# A nanobody against a mercury-binding protein, mutation by mutation

The starting design is a nanobody (VHH) modelled against a periplasmic mercury ion-binding protein from Alphaproteobacteria. All structures and binding effects described here are computed predictions, not measurements.

Target sequence: MAAPQQARIEVSELFCPSCPLIAAQAVKSIDSVEIIEGDYDQDAETIVFLVSFDDAVTNAEEIADAPFEYGYPGRVLEMLTGS

Starting nanobody: QVQLVESGGGLVRPGGSLRLSCAASGSIEDIDILGWYRQAPGKQRELVARIASDGGTDYADSVKGRFTISRDNAKNAVYLQMNSLKPEDTAVYYCNAIDHSDGLEAYWGQGTQVTVSS

The two are predicted to dock like this:
């Protein structure tokens, strides 16, 4: 019944047309993670994912680290909680 | 499944050149990103250069203008031309491939040593 945890995750160095798709696949590979929206900035070579996740299963830092395995730095921009 | 084997490493003096090759055991046509990373002793592995299937390239700032990545799909190979080598380029160089066509997978070679010393 409680809202899932949410975070904004920035993934950078998206130098190619397929790079945002690879980044999304890496993020979605983490258990419980759903991507609510993505804000792709081609000029900055970044995408910001708004994700939801179960904090009993994972955390925002683990989600942000997933793209790193594929050469894409990630970081948590902000944690979002229901008020 | 792709196996990657690097070659072309060695000892070279500062200002010299080397060409690294990475041979793939299978077709690289469907591989999205091919690249070179390096790891010096006591340091983290870092990106050197990478090339996408559409020909887009990305270089670390420290190698721009000196190194050139290329791929040859017909030969299933990726290359790194390294010019104007400096002692700080000394590292083990690894070939890397990223394929997302049937699930997201990353492949790594065993590495080849490059040593730049006077």
């Amino acid at each position: 019944m409680a809202a899932p945890q949410q975070a904004r995750i920035e993934v950078s160095e998206l130098f190619c047309p397929s790079c945002p798709l690879i980044a999304a696949q890496a993020v979605k590979s983490i258990d419980s993670v759903e991507i609510i929206e993505g804000d792709y900035d081609q000029d900055a070579e970044t995408i910001v994912f708004l994700v939801s996740f179960d904090d009993a299963v994972t955390n925002a830092e683990e989600i942000a680290d997933a793209p790193f395995e594929y050469g894409y730095p990630g970081r948590v921009l902000e944690m979002l909680t229901g008020s | 499944q792709v196996q990657l084997v690097e070659s072309g490493g060695g000892l070279v003096r500062p200002g010299g050149s080397l060409r690294l090759s990475c041979a793939a055991s299978g077709s690289i046509e469907d591989i999205d990103i091919l690249g070179w990373y390096r790891q010096a002793p006591g340091k983290q592995r870092e990106l050197v250069a990478r090339i996408a299937s559409d020909g887009g390239t990305d270089y670390a700032d420290s190698v721009k203008g000196r190194f050139t990545i290329s791929r040859d799909n017909a030969k299933n190979a990726v290359y790194l031309q390294m010019n104007s080598l400096k002692p700080e380029d000394t590292a083990v160089y690894y070939c890397n491939a990223i394929d997302h066509s049937d699930g997201l997978e990353a492949y790594w070679g065993q590495g080849t040593q490059v040593t730049v010393s006077s």

Residues are numbered sequentially along each chain, with no antibody numbering scheme. The nanobody's CDR2 lies against a target loop carrying E13, F15, C16 and P17, and also reaches G71. CDR3 covers the target's helical residues I22, Q25, A26 and Y70, while CDR1 sits between them, touching F15 and I22. Each mutant is made from, and compared with, the best design so far, called the reference.

## L to I at position 104

In CDR3, L104 rests against the target's I22, Q25, A26 and Y70. Which way does predicted binding move with isoleucine here?

It shows no real shift. I104 loses I22 but keeps the other three, and the binder's D54 gains a hydrogen bond to target S18. A similar aliphatic side chain seems to serve about as well. The starting design remains the reference.

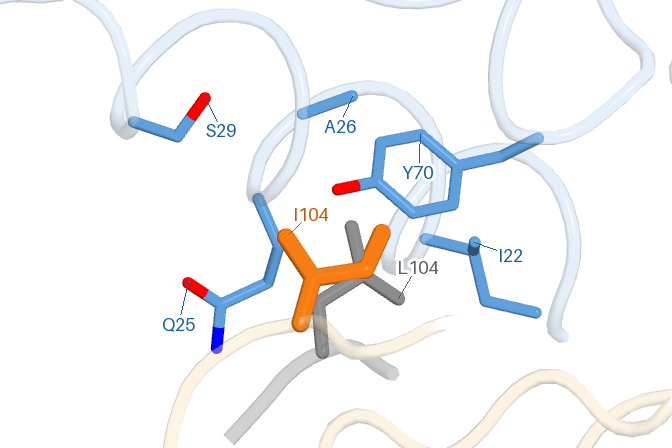
L to I at position 104 beside target I22, Q25, A26, S29 and Y70, with the old side chain gray, the new one orange and target residues blue. These views use one predicted model apiece and draw its polar contacts as dashes; some don't hold up in repeat predictions, and the text doesn't count them.

## D to E at position 32

D32, in CDR1, leans on the target's I22. Would lengthening it to glutamate tighten or loosen the modelled grip?

Tighten it. E32 still touches I22, and now both contacts and hydrogen-bonds to target S18. The binder's H100 also gains a hydrogen bond to target Q25. The extra methylene probably brings the carboxylate within reach of the serine. This mutant becomes the reference.

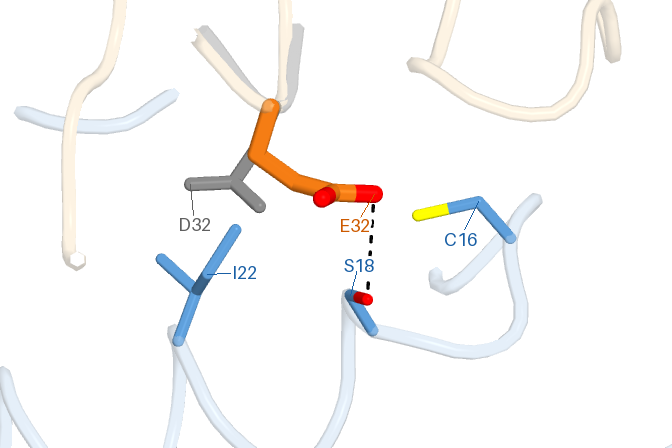
D to E at position 32, with target C16, S18 and I22.

## G to S at position 56

G56, in CDR2, only grazes the target's F15. Is the serine mutant predicted to bind less well than the reference?

No, it is predicted to bind far better. S56 nestles against target F15 and C16. Glycine has no side chain to offer, so serine plausibly fills a small gap, and it may also steady the loop. The new reference carries both E32 and S56.

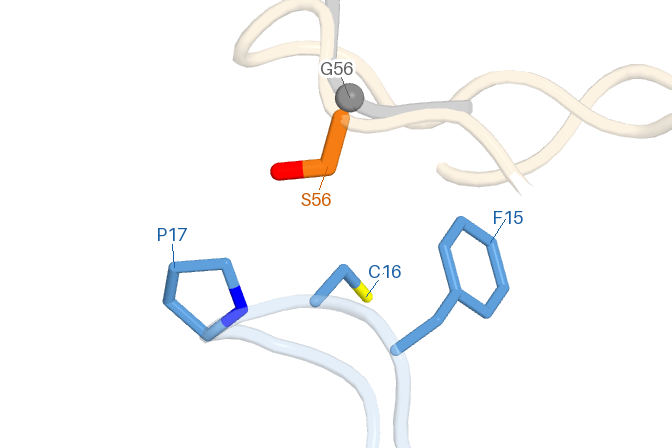
G to S at position 56, with target F15, C16 and P17.

## R to V at position 50

R50, in CDR2, forms a salt bridge with target E13, lies against F15 and hydrogen-bonds to the backbone of G71. Is predicted binding up, down or flat with valine?

Down, and steeply. The mutant cannot be placed on the target with confidence, so its contacts are unknown. A short hydrocarbon can supply neither the salt bridge nor the hydrogen bond, which likely explains the fall. R50 stays.

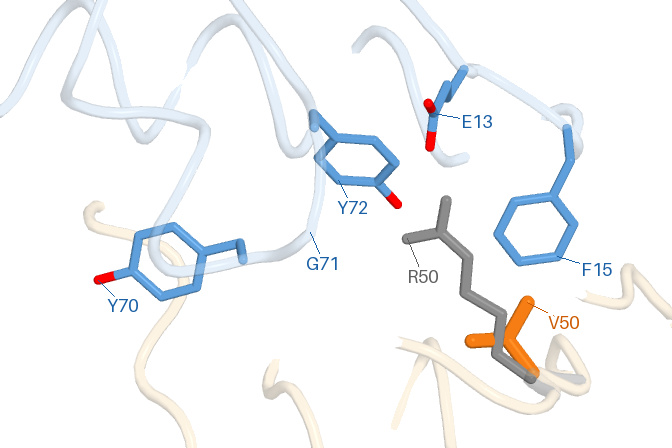
R to V at position 50, overlaid on the reference pose, with target E13, F15, Y70, G71 and Y72.

## E to D at position 32

The binder's E32 touches target S18 and I22 and hydrogen-bonds to S18. With S56 now present, does returning to aspartate help or hurt in the prediction?

It hurts. D32 keeps only I22, and the hydrogen bond from binder H100 to target Q25 disappears too. Both bonds come and go with glutamate, suggesting that reach matters here, since the charge is the same. E32 is retained.

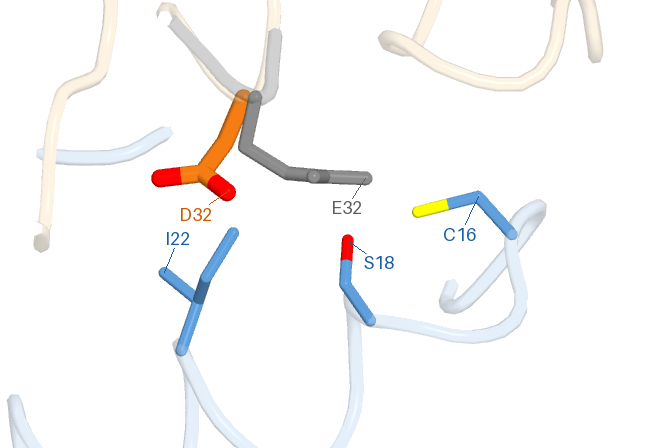
E to D at position 32, with target C16, S18 and I22.

## R to H at position 50

Histidine is a polar replacement for the binder's R50, which links target E13, F15 and G71. Might this mutant be expected to bind more poorly?

Yes, much poorer binding is expected, and no reliable binding mode emerges. Histidine can donate a hydrogen bond, but it is shorter and mostly uncharged at neutral pH, so it probably cannot hold E13 and G71 together. The reference is unchanged.

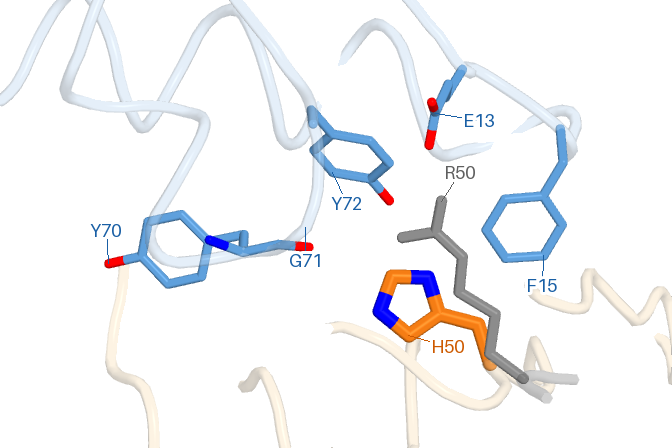
R to H at position 50, with target E13, F15, Y70, G71 and Y72.

## R to D at position 50

Aspartate reverses the charge of the binder's R50, the partner of target E13 and a neighbor of F15 and G71. In which direction does computed binding go?

Sharply downward, again with an uncertain placement. In the reference arrangement, aspartate would face the acidic E13 with a like charge. Yet valine and histidine fare very poorly too, so losing arginine's interactions may be reason enough. The mutation is dropped.

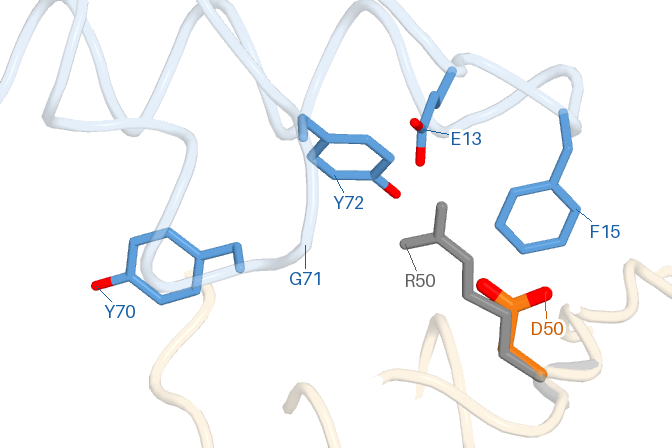
R to D at position 50, overlaid on the reference pose, with target E13, F15, Y70, G71 and Y72.

## D to G at position 54

D54, in CDR2, sits against the target's P17. Would trimming it to glycine strengthen or weaken the predicted hold?

Neither, likely. G54 makes no consistent contact with the target, and a contact that binder I98 makes with target I22 in the reference is also lost. The touch on P17 appears to contribute little. With nothing gained, D54 remains.

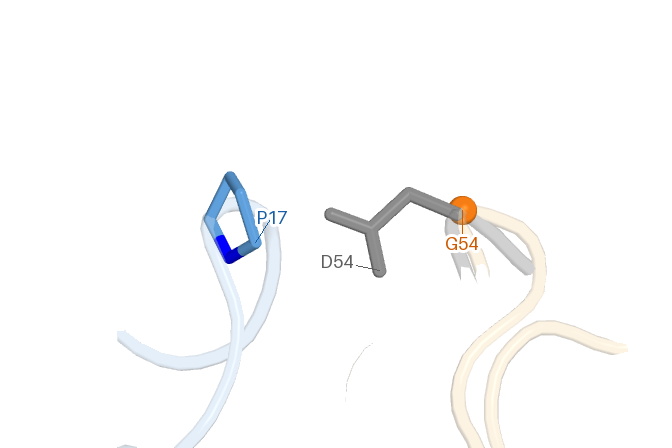
D to G at position 54, with target P17.

## L to V at position 104

Valine shortens the binder's L104, which meets target I22, Q25, A26 and Y70. Does this mutant bind less well in the model?

No, about as well. Like isoleucine, V104 gives up I22 and keeps Q25, A26 and Y70, and its backbone also hydrogen-bonds to Y70. The helical patch seems to accept several modest aliphatic shapes. The reference keeps leucine.

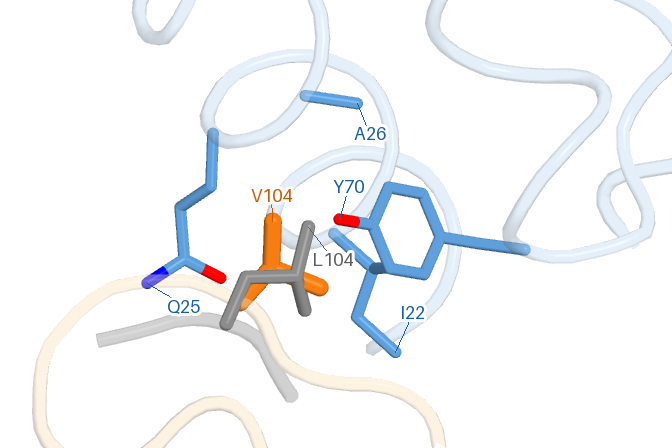
L to V at position 104, with target I22, Q25, A26 and Y70.

## E to R at position 105

E105, in CDR3, just brushes the target's Y70. Does predicted binding rise, fall or stay flat when it becomes arginine?

It stays about flat. R105 has the same glancing contact with Y70. Reversing a charge probably matters little when the side chain has no close partner on the target. The mutation is not carried forward.

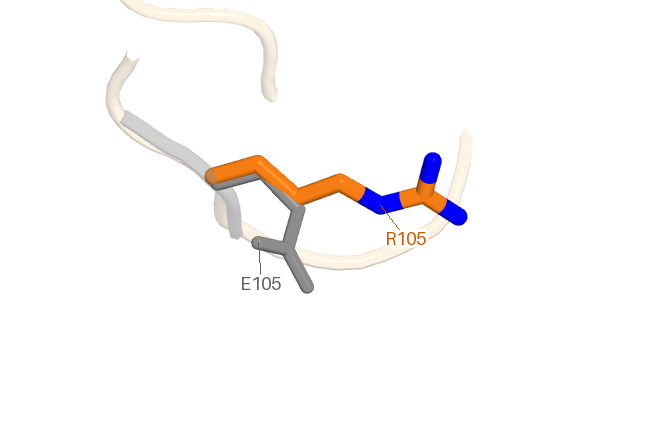
E to R at position 105, with no target residue near enough to be drawn.

## L to Y at position 104

Tyrosine puts an aromatic ring where the binder's L104 contacts target I22, Q25, A26 and Y70. Is that predicted to help or hurt?

It hurts badly. Y104 touches L21, I22 and Q25 and makes a backbone hydrogen bond to Y70, but no longer nests against A26 or Y70. The binder's E32 and H100 both lose I22, and H100 loses its hydrogen bond to Q25. The ring seems too bulky for the space that leucine, isoleucine and valine occupy, and so disturbs its neighbors. L104 stays.

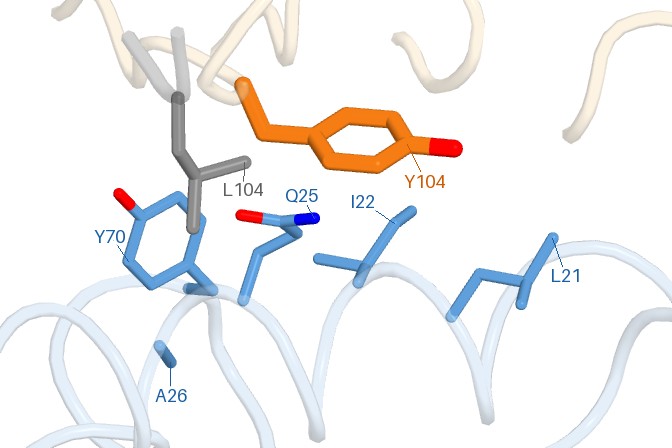
L to Y at position 104, with target L21, I22, Q25, A26 and Y70.

## R to F at position 50

The binder's R50 lies along target F15 while bonding to E13 and G71. Should we expect poorer binding from phenylalanine, which might stack with F15?

Yes, far poorer binding is predicted, with no trustworthy pose. Any stacking it could offer apparently does not make up for the missing charge and hydrogen bond. The reference stands.

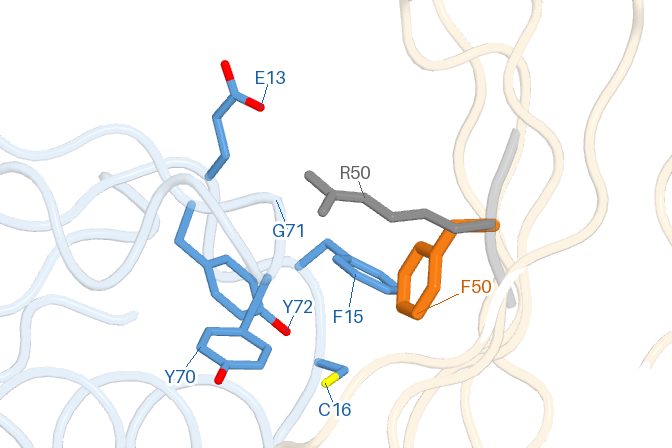
R to F at position 50, overlaid on the reference pose, with target E13, F15, C16, Y70, G71 and Y72.

## R to W at position 50

Tryptophan brings both size and a hydrogen-bond donor to the place where binder R50 meets target E13, F15 and G71. Which way does predicted binding shift?

Far downward, and the complex is again too uncertain to read. The rigid, neutral indole cannot form a salt bridge. Taken together, the replacements suggest that this site needs arginine's combination of length, positive charge and hydrogen bonding. R50 is kept.

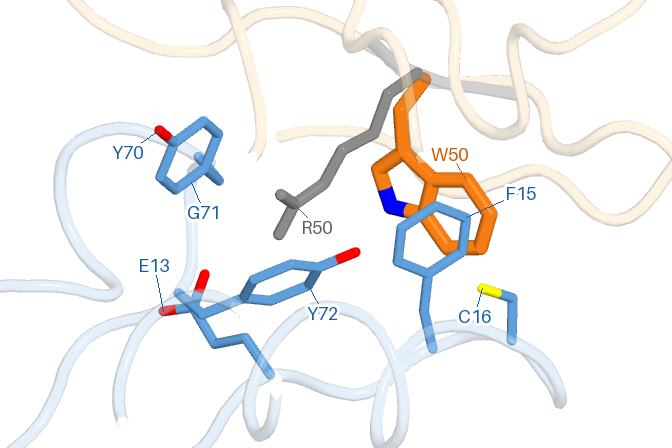
R to W at position 50, overlaid on the reference pose, with target E13, F15, C16, Y70, G71 and Y72.

## D to R at position 54

Arginine makes the binder's D54, which touches target P17, long and positive. Would that tighten or loosen the computed grip?

Probably neither. R54 finds no lasting partner on the target. Since glycine gives much the same result, this position looks peripheral and tolerant of both size and charge. The reference does not change.

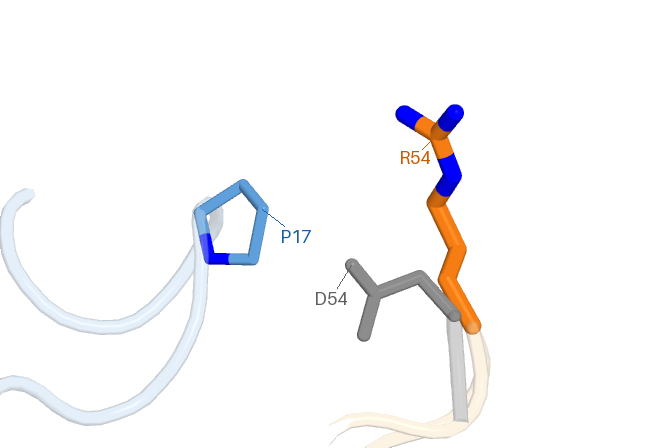
D to R at position 54, with target P17.

## D to E at position 58

D58, in CDR2, contacts target F15 and lies close to the like charge of E13. Is the glutamate mutant predicted to bind less well?

Yes, less well. E58 has the same neighbors, so the contacts do not explain the loss. The longer side chain may bring its charge into a less comfortable position near E13, but that is conjecture. D58 remains.

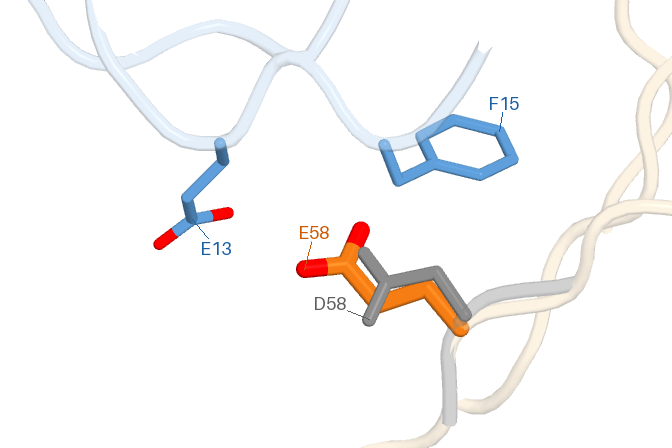
D to E at position 58, with target E13 and F15.

## I to L at position 98

In the reference, I98 of CDR3 rests against target I22 and Y70. Is predicted binding up, down or flat with its isomer, leucine?

Down. L98 touches the same residues, leaving no obvious cause. Isoleucine branches closer to the backbone, which may fit this spot or support the loop better. I98 is retained.

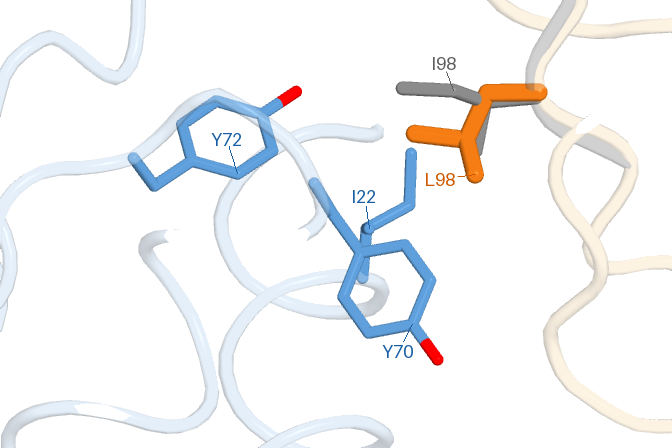
I to L at position 98, with target I22, Y70 and Y72.

## The resulting design

The best design carries D to E at position 32 and G to S at position 56. It is predicted to bind far better than the start, and its interface is modelled with confidence.

Final nanobody: QVQLVESGGGLVRPGGSLRLSCAASGSIEDIEILGWYRQAPGKQRELVARIASDGSTDYADSVKGRFTISRDNAKNAVYLQMNSLKPEDTAVYYCNAIDHSDGLEAYWGQGTQVTVSS

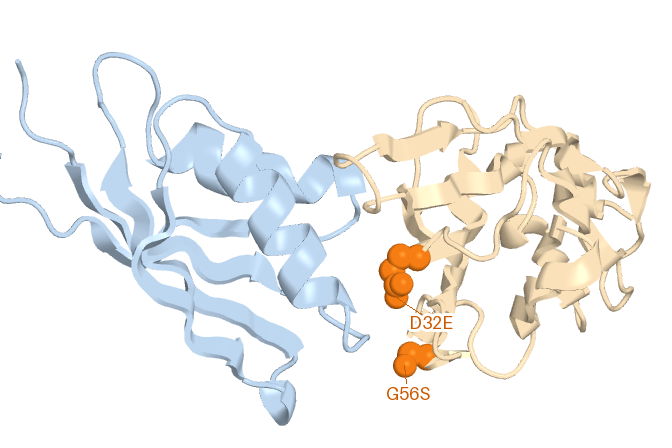
The whole final complex, with the target pale blue, the nanobody pale orange and the side chains that differ from the start as orange spheres.

## What this target wants from a binder

On the target's loop side, the predictions favor arginine at binder position 50, pairing with E13, lying against F15 and bonding to the G71 backbone. They also favor serine over glycine at 56, next to F15 and C16. The binder's I33 and A52 help cover F15, though neither is varied here.

On the helical side, they favor glutamate at binder position 32, long enough to reach target S18, a choice that comes with a hydrogen bond from binder H100 to target Q25. They prefer isoleucine at 98 against I22 and Y70, and a modest aliphatic residue at 104, whether leucine, isoleucine or valine. Binder positions 54 and 105 appear tolerant.

The predictions argue most strongly against replacing R50 or putting a bulky tyrosine at 104. They also disfavor aspartate at 32, glutamate at 58 and leucine at 98, so even conservative swaps need care against this target.